The target is an N-acetyltransferase domain-containing protein from unclassified Candidatus Bathyarchaeota.

Target sequence: MIQKTAEARRLRPYAPEGLMVLRGPGERYGEGSRWTLADGHGFAEVELMRGSESLRPGTLYVENLEVKREDRGMGHGEALFLRVQGFARNVGALWMQIDSERDAVGFWLRVGFEETGRTFYGGKVSMIKRVPGR

Starting minibinder sequence: MKLYSDDDLRSLKTSVNPDDGDAKVSEDELKAFLNGDPEALVAAIAAIITNYGKLLERDDLSEEEKQIVLNVIVLKSERLIKMHKKAVKKAEQ

Here is the predicted structure of the unmutated complex.
């Protein structure tokens, strides 16, 4: 009992209050680069990137961030983002990056991302943000 | 002529096949999905249910956490359905 319960708690030390880690590499003692994170209103899929493919080492890429349809427009997307940003801080990321759909750029600007001046496939807008408070 | 980019395939693969998931949808099935195959949609949704639904069997989850898992399964399935509808429309054109 103690070992299994303690191990489950160790798999959650990166998640801020209110954010659940649903999937992550090596569910017990995971060292990996991808997670599915969720709160009561939505989920995010993130990857801790290495190397210089698109950005500097220590970048958490937000591949997807979705809020339940009935919860949209009420600040829940920003709240989920802030929790994901806390996760980024806890895993040691210095930067966050996204490739935004054109019609979502406004959201990412509001939460502090800046356009890099590059585009991704499909005309998505590359955007970056420094993780605050390290 | 392809109806999808390599990035579309990579994004779908990442969404359906988490690295630590029990179920895997093959690359051929993911390509079929992006070409509008309805059986590939069923396979992808089944994989989401397998990879996330097993979390509901854990005895260390609160009722709130179980509801979060259910919400994620619904959201991911809805996203797959939307993506597949686009793929079907492209294949019909």
């Amino acid at each position: 009992m103690i070992q299994k319960t303690a191990e489950a708690r160790r798999l959650r030390p990166y998640a801020p209050e209110g954010l659940m880690v649903l999937r992550g590499p090596g569910e017990r003692y995971g060292e990996g680069s991808r997670w599915t994170l969720a709160d009561g209103h939505g989920f995010a899929e993130v990857e801790l990137m290495r190397g210089s493919e698109s950005l500097r080492p220590g970048t958490l890429y937000v591949e997807n961030l979705e809020v339940k349809r009935e919860d949209r427009g009420m600040g829940h997307g920003e709240a989920l983002f802030l929790r994901v940003q806390g996760f980024a801080r806890n895993v040691g990321a210095l930067w966050m990056q996204i490739d935004s759909e054109r019609d979502a750029v406004g959201f990412w600007l509001r939460v502090g991302f800046e356009e890099t001046g590059r585009t991704f496939y499909g005309g998505k807008v590359s955007m970056i943000k420094r993780v605050p408070g390290r | 002529m392809k109806l999808y980019s390599d990035d579309d395939l990579r994004s779908l693969k990442t969404s359906v096949n988490p690295d630590d998931g029990d179920a895997k949808v093959s690359e051929d099935e993911l390509k079929a999905f992006l070409n509008g195959d309805p059986e590939a949609l069923v396979a992808a949704i089944a994989a989401i249910i397998t990879n996330y639904g097993k979390l509901l069997e854990r005895d260390d989850l609160s009722e709130e956490e179980k509801q979060i898992v259910l919400n994620v399964i619904v959201l991911k399935s809805e996203r797959l359905i939307k993506m597949h509808k686009k793929a079907v429309k492209k294949a019909e054109q």

Every structure and every effect on binding described here was computed, not measured.

## Candidate 1

The first replacement was Ser11→Glu, in binder helix 1. Neither this variant nor the starting design, which served as the reference, was predicted to be the better binder. Serine only grazed target Glu63, and so did glutamate, suggesting that the added charge was too loosely engaged to matter. Elsewhere, binder Arg58 lost its like-charge encounter with target Arg12. The starting design remained the reference.

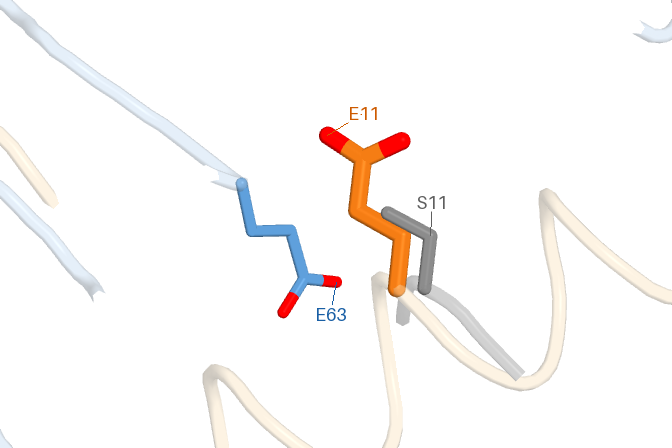
Ser11→Glu, with the old side chain in gray, the new one in orange and target Glu63 in blue. The close-ups each come from a single predicted structure, whose polar contacts are dashed; the discussion ignores those that don't recur across predictions.

## Candidate 2

Compared with the reference, the binder carrying Met83→Lys in helix 4 showed a large gain in predicted affinity. Neither side chain held a steady contact with the target, so the contacts did not explain the gain. A positive charge may have suited the target's acidic residues at longer range. Lys83 was carried forward in the new reference.

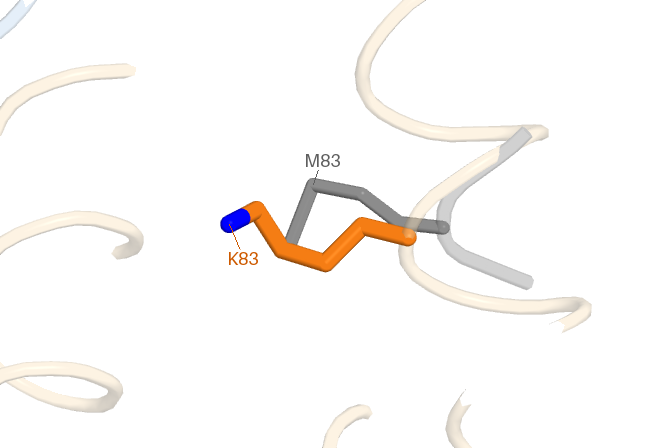
Met83→Lys, with no target residue near enough to be drawn.

## Candidate 3

With Asp20→Ala in a loop and Ile68→Asn in helix 4, predicted binding deteriorated sharply. Binder Asp20 had formed a salt bridge with target Arg23 and a hydrogen bond to the backbone of target Gly24; alanine kept neither. Binder Ile68 had rested against target Met20, Ala38, Asp39 and Gly40, which the polar asparagine merely skimmed. The pose also shifted. Either loss could have been responsible, and both replacements were dropped.

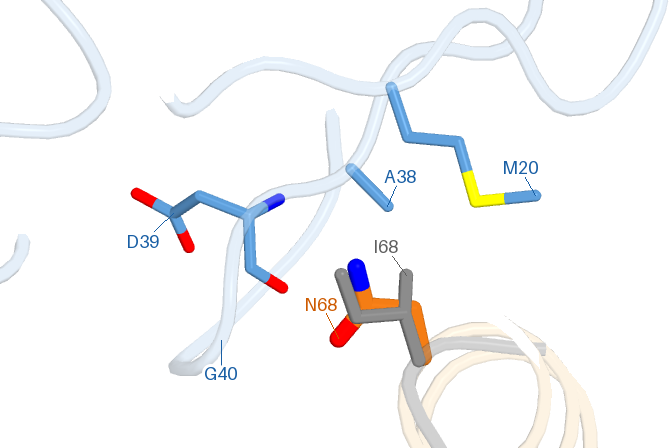
Ile68→Asn beside target Met20, Ala38, Asp39 and Gly40.

## Candidate 4

The Tyr52→Glu variant, altered in helix 3, seemed in the model to bind less strongly than the reference. Tyrosine had lain against target Leu22, Arg23 and Thr36 and hydrogen-bonded to that threonine. Glutamate offered a salt bridge to target Arg23 instead, but the pose shifted and binder Asp19 and Asp20 lost contacts. An ion pair apparently could not make up for the ring's broad surface and its hydroxyl, and Tyr52 stayed.

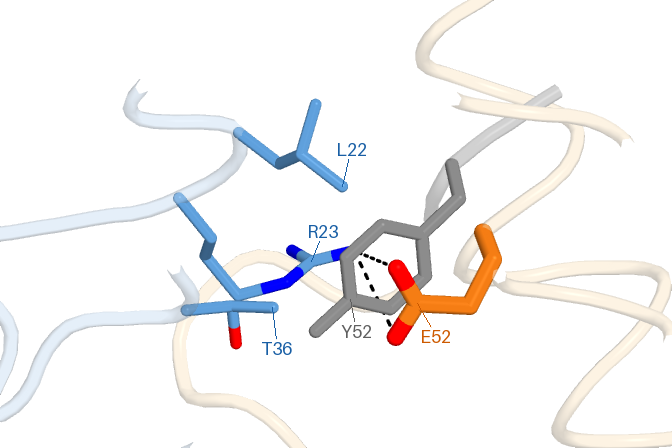
Tyr52→Glu with target Leu22, Arg23 and Thr36.

## Candidate 5

The binder with Thr14→Met, Tyr52→Ile, Glu65→Gln and Arg79→His was expected to bind less avidly than the reference. In helix 1, Met14 added target Glu47 and Glu63 to the threonine's contact with target Arg34. Binder Ile52, however, only brushed target Arg23. In helix 4, Gln65 stayed against target Met20, while His79 gave up target Asn64 and reduced a salt bridge with target Glu66 to a hydrogen bond. The pose shifted. Losing the tyrosine plausibly contributed, though no replacement was isolated, and none was kept.

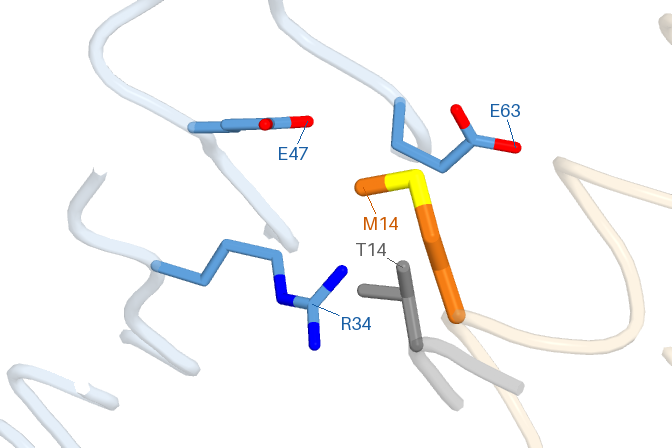
Thr14→Met among target Arg34, Glu47 and Glu63.

## Candidate 6

Tyr52→Ala, Leu61→Val, Lys76→His and Lys82→Ala came together, and the computed consequence for complex formation was a large loss. The variant could not be placed reliably, so its contacts were unknown. In the reference, besides the tyrosine's contacts, loop residue Leu61 had touched target Met20, and Lys76 of helix 4 had lain on target Phe43 while pairing with target Glu45. Disturbing these may have outweighed any relief from removing binder Lys82 near target Arg69. The reference stood.

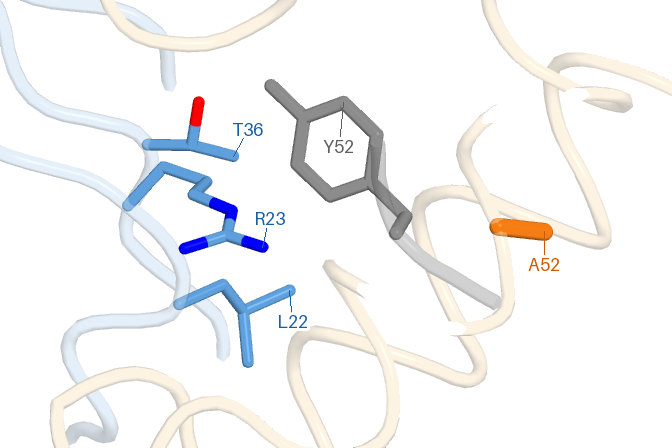
Tyr52→Ala, laid onto the reference pose, with target Leu22, Arg23 and Thr36.

## Candidate 7

Between the reference and the variant with Asp19→Glu and Tyr52→Lys, the better predicted binder was by far the reference. Binder loop residue 19 exchanged its salt bridge with target Arg34 for contact with target Arg28, and binder Lys52 scarcely reached target Thr36. A flexible cation was probably a poor substitute for a ring beside target Arg23, although the loop change may have shared the blame. Neither was retained.

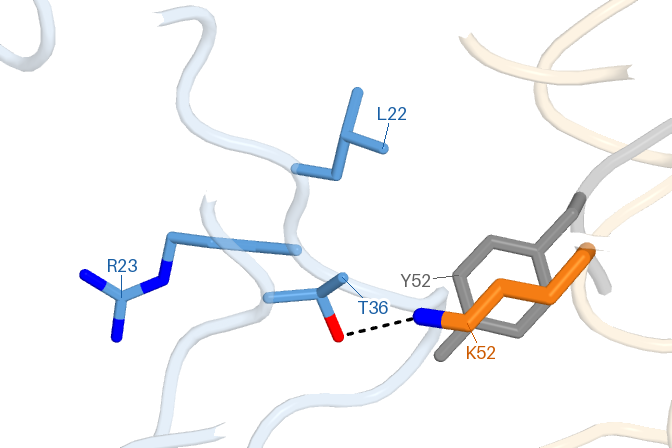
Tyr52→Lys with target Leu22, Arg23 and Thr36.

## Candidate 8

Relative to the reference, the binder carrying Leu75→His and Glu78→Ile, both in helix 4, showed a large loss of modelled affinity. Leucine had touched target Phe43 and Lys68, whereas histidine kept only the phenylalanine. Binder position 78 had no lasting contact either way, and binder Leu61 came off target Met20. A polar ring may have fitted the leucine's site poorly, but the replacements were not tested separately. Both were discarded.

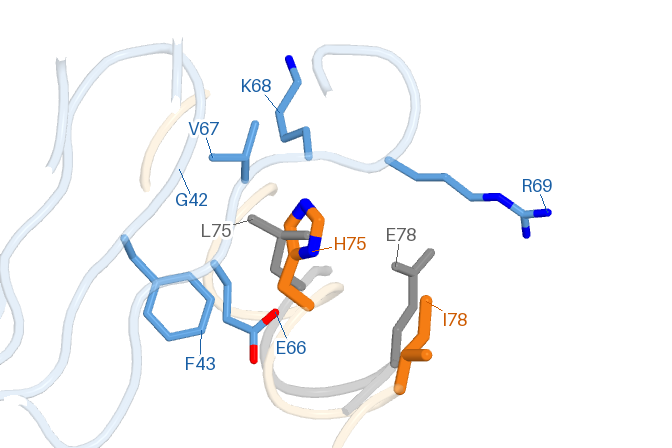
Leu75→His and Glu78→Ile near target Phe43, Lys68 and Arg69.

## Candidate 9

For the variant with Lys2→Tyr and Glu78→Gln, predicted binding persisted about unchanged. Neither position, one near the binder's N-terminus and the other in helix 4, engaged the target steadily before or after. That probably explained why both charges could be removed at little cost. The reference was kept.

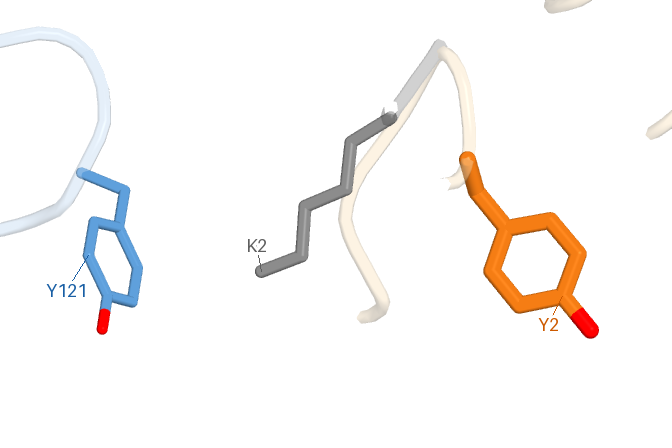
Lys2→Tyr near target Tyr121.

## Candidate 10

With Ser15→Arg, Asp20→Tyr, Asn71→Met and Leu75→Phe, the modelled variant appeared to bind far less strongly than the reference. It adopted a different pose. Arg15 of helix 1 met target Tyr61, and Met71 and Phe75 of helix 4 spread over target Phe43, Glu66 and their neighbours. Binder Tyr20, though, lost the aspartate's hold on target Arg23 and Gly24. New contacts from bulkier side chains evidently did not compensate for the original arrangement, and nothing was carried forward.

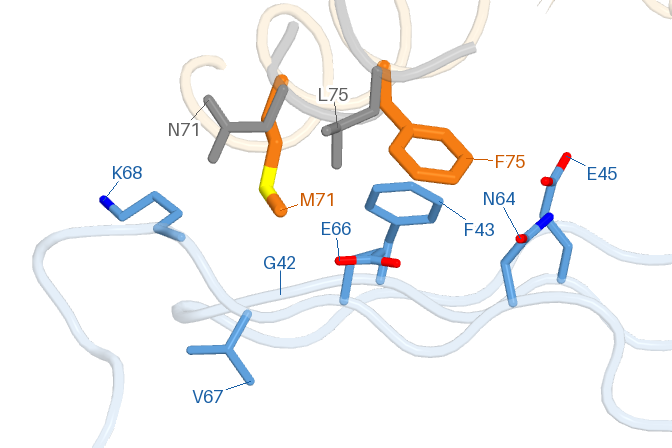
Leu75→Phe and Asn71→Met near target Phe43, Asn64, Glu66 and Lys68, with the old binder laid onto the new pose.

## Candidate 11

The binder with Asp7→Ser and Lys82→Arg was expected to bind more avidly than the reference. In helix 1, Ser7 lightly touched target Glu63 and Lys124, where aspartate had lacked a steady partner. In helix 4, Arg82 remained near the like-charged target Arg69 but gained a salt bridge with target Glu66, perhaps through arginine's longer reach. Binder Thr14 also settled against target Glu45 and Glu63. The replacements shared the credit, and both entered the new reference.

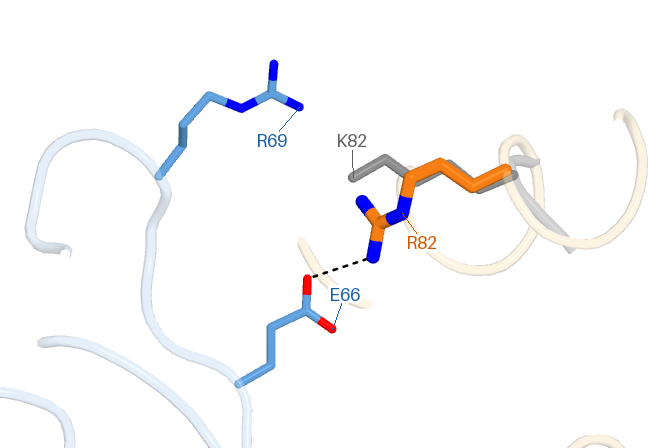
Lys82→Arg with target Glu66 and Arg69.

## Candidate 12

Ser7→Asp and Thr14→Ile, both in helix 1, made essentially no difference to computed complex formation. The restored aspartate sat near target Asp99, a like charge. Isoleucine kept the threonine's contact with target Glu63 and traded target Glu45 for Arg34. The effects may have been small or may have cancelled, and the reference kept Ser7 and Thr14.

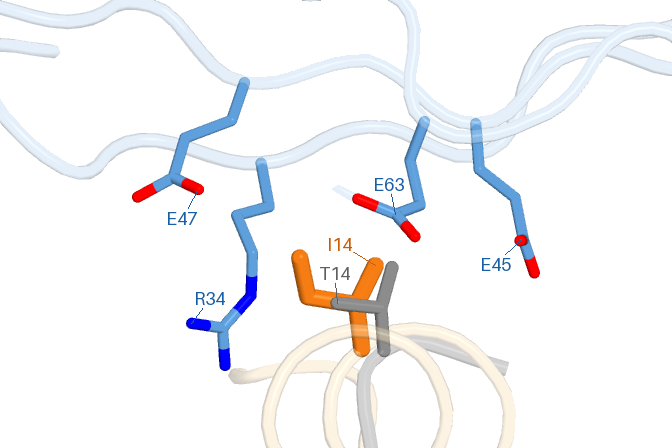
Thr14→Ile among target Arg34, Glu45, Glu47 and Glu63.

## Candidate 13

Of the reference and the variant with Ser7→Ile, Asn17→Ser, Asn51→Gly and Tyr52→Val, the reference was predicted to be much the better binder. The pose changed, and none of the new residues kept a stable target contact. Backbone hydrogen bonds vanished between loop residue Asn17 and target Arg34 and between Asn51 of helix 3 and target Arg23, as did the tyrosine's packing. Glycine may also have loosened that helix. The set was dropped.

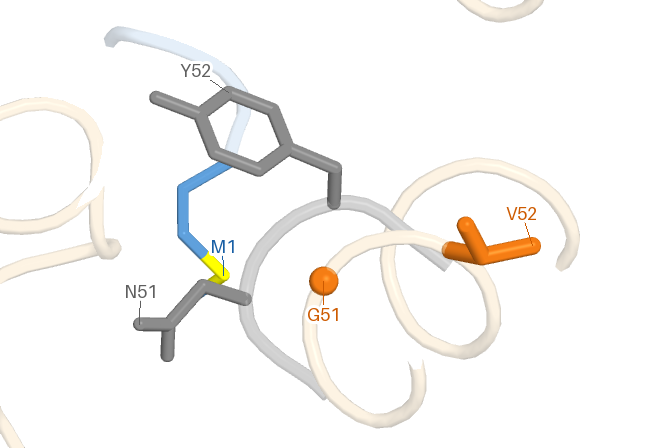
Tyr52→Val and Asn51→Gly near target Met1, with the old binder laid onto the new pose.

## Candidate 14

Against the reference, the binder carrying only Glu65→Gln showed a large drop in predicted affinity. Both side chains leaned from helix 4 onto target Met20, so the local contact did not explain it. The pose shifted, however, separating binder Thr14 from target Glu45 and Glu63 and breaking the salt bridge from binder Asp19 to target Arg34. The negative charge may have helped orient the whole binder, and Glu65 stayed.

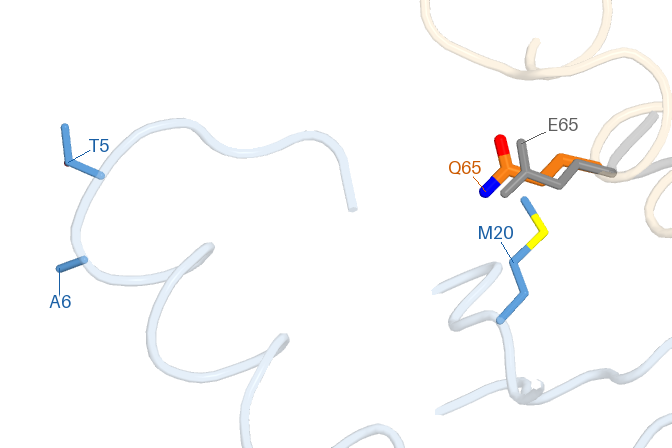
Glu65→Gln with target Thr5, Ala6 and Met20.

## Candidate 15

For the Gly21→Lys loop variant, binding was predicted to deteriorate. Glycine had just reached target Arg23, and lysine found no steady partner. Next door, binder Asp20 lost its grip on target Arg23 and Gly24, while binder Asp22 took over the salt bridge. The loop may have needed glycine's flexibility, or been disturbed by a positive charge near the arginine. Gly21 was retained.

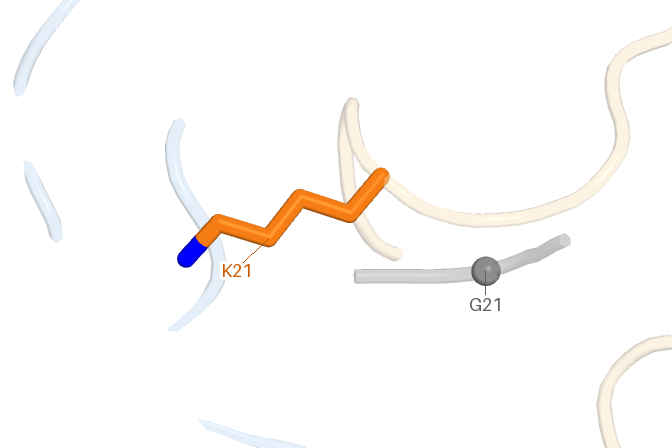
Gly21→Lys, with the old binder laid onto the new pose and no target residue near enough to be drawn.

## Candidate 16

The variant with Arg58→Asn, Glu65→Gln, Leu75→Glu and Arg79→Gln seemed, as computed, to bind far less strongly than the reference. Binder loop position 58 had no steady contact in either form, and Gln65 still met target Met20. In helix 4, Glu75 lost target Val67 and brought a negative charge near target Glu70, while Gln79 hydrogen-bonded to target Asn64 and Glu66 without the former salt bridge. Glu65→Gln had been very costly alone, so the others' share was uncertain. All were discarded.

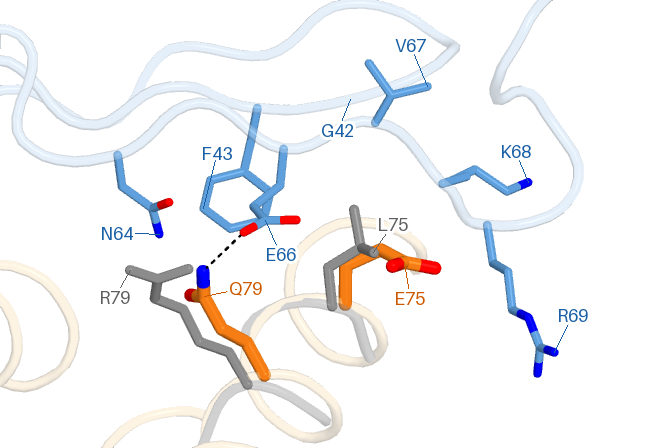
Leu75→Glu and Arg79→Gln near target Phe43, Asn64, Glu66, Val67 and Lys68.

## Candidate 17

The binder with Thr14→Ala, Ser15→Val, Ile48→Val and Arg79→Phe was expected to bind more avidly than the reference. In helix 1, Ala14 preserved the contact with target Glu45 and Glu63, and Val15 grazed target Glu45 and Asn64. Position 48 in helix 3 still had no steady target partner. Phe79 in helix 4 only brushed target Asn64 and Glu66, surrendering arginine's hydrogen bond and salt bridge.

Elsewhere, binder Lys83 gained a salt bridge with target Glu101, although binder Asp8 also approached that acid, and binder Asp20 added a backbone hydrogen bond to target Arg23. The benefit may thus have been indirect, and no single replacement could claim it. All four joined the new reference.

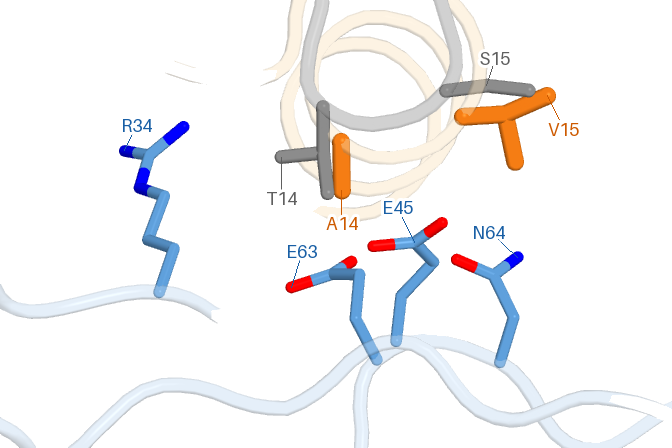
Thr14→Ala and Ser15→Val with target Arg34, Glu45, Glu63 and Asn64.

## Candidate 18

For Asp19→Leu with Leu75→Phe, the predicted consequence for complex formation was a loss. Loop residue Leu19 rested on target Gly26 and Arg34, where aspartate had made only glancing contacts. Phe75 in helix 4 gained target His41 but lost Val67, keeping target Gly42, Phe43 and Lys68. The rigid ring may have fitted less well than leucine, though the contacts gave no clear cause. The reference was unchanged.

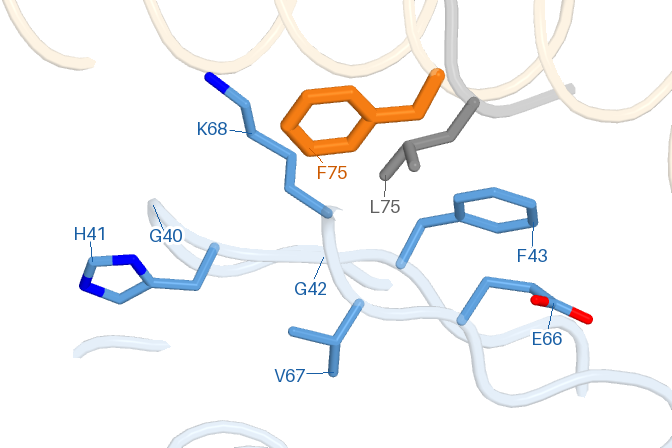
Leu75→Phe against target His41, Gly42, Phe43, Val67 and Lys68.

## Candidate 19

Between the reference and the variant with Ile68→Leu and Lys76→Arg, both in helix 4, the reference was by far the better predicted binder. Leu68 kept target Met20 and Asp39 but lost Gly40. Arg76 retained the contacts with target Phe43 and Glu45 and added a hydrogen bond to target Thr36. Farther away, binder Arg10 switched its salt bridge from target Glu47 to Asp99, and binder Asp20 lost contacts with target Arg23 and Gly24. These conservative replacements apparently disturbed distant parts of the interface, and neither was kept.

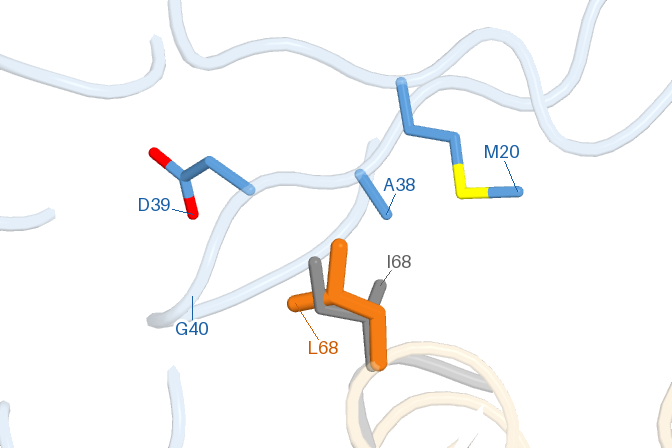
Ile68→Leu beside target Met20, Ala38, Asp39 and Gly40.

## The resulting design

The best design overall was candidate 17, predicted to bind far better than the start, with a confidently modelled interface. It carried Asp7→Ser, Thr14→Ala, Ser15→Val, Ile48→Val, Arg79→Phe, Lys82→Arg and Met83→Lys.

Final sequence: MKLYSDSDLRSLKAVVNPDDGDAKVSEDELKAFLNGDPEALVAAIAAVITNYGKLLERDDLSEEEKQIVLNVIVLKSEFLIRKHKKAVKKAEQ

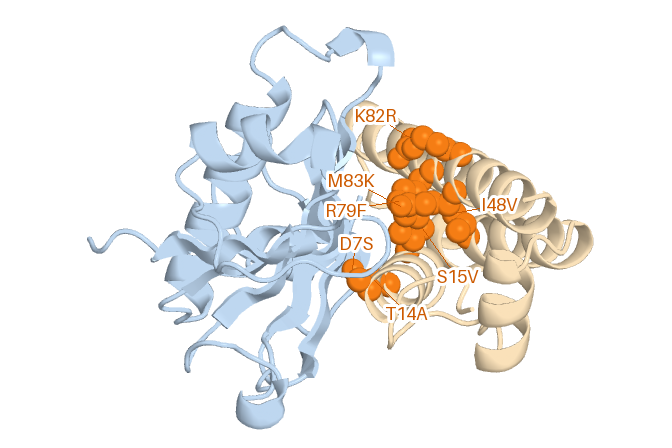
The final complex, with the target in pale blue, the binder in pale orange and the side chains that differ from the start as orange spheres.

The predictions favored keeping a largely hydrophobic core against the target's strands. Binder Tyr52 supplied a ring for target Leu22 and Arg23 and a hydrogen bond to target Thr36. The binder's aliphatic Leu55, Leu61, Ile68, Val72 and Leu75 covered target Met20, Leu22 and Phe43, and binder Lys76 paired with target Glu45. Around this core, they favored an acidic binder Glu65 and the binder's Asp20–Gly21 loop, which held target Arg23 and Gly24.

The predicted gains came outside that core. Lys83 was the only replacement to help on its own, and it eventually paired with target Glu101, while binder Arg82 paired with target Glu66. In helix 1, small Ser7 and Ala14 lay against the target, and Arg10 bridged to target Glu47 and Glu63.

The predictions disfavored glutamine at binder position 65, lysine at 21, and every candidate that replaced binder Tyr52, Asp20, Ile68, Leu75 or Lys76, although the last four were changed only alongside other residues. They tended to favor preserving the core and its pose over adding bulk or new contacts at their expense.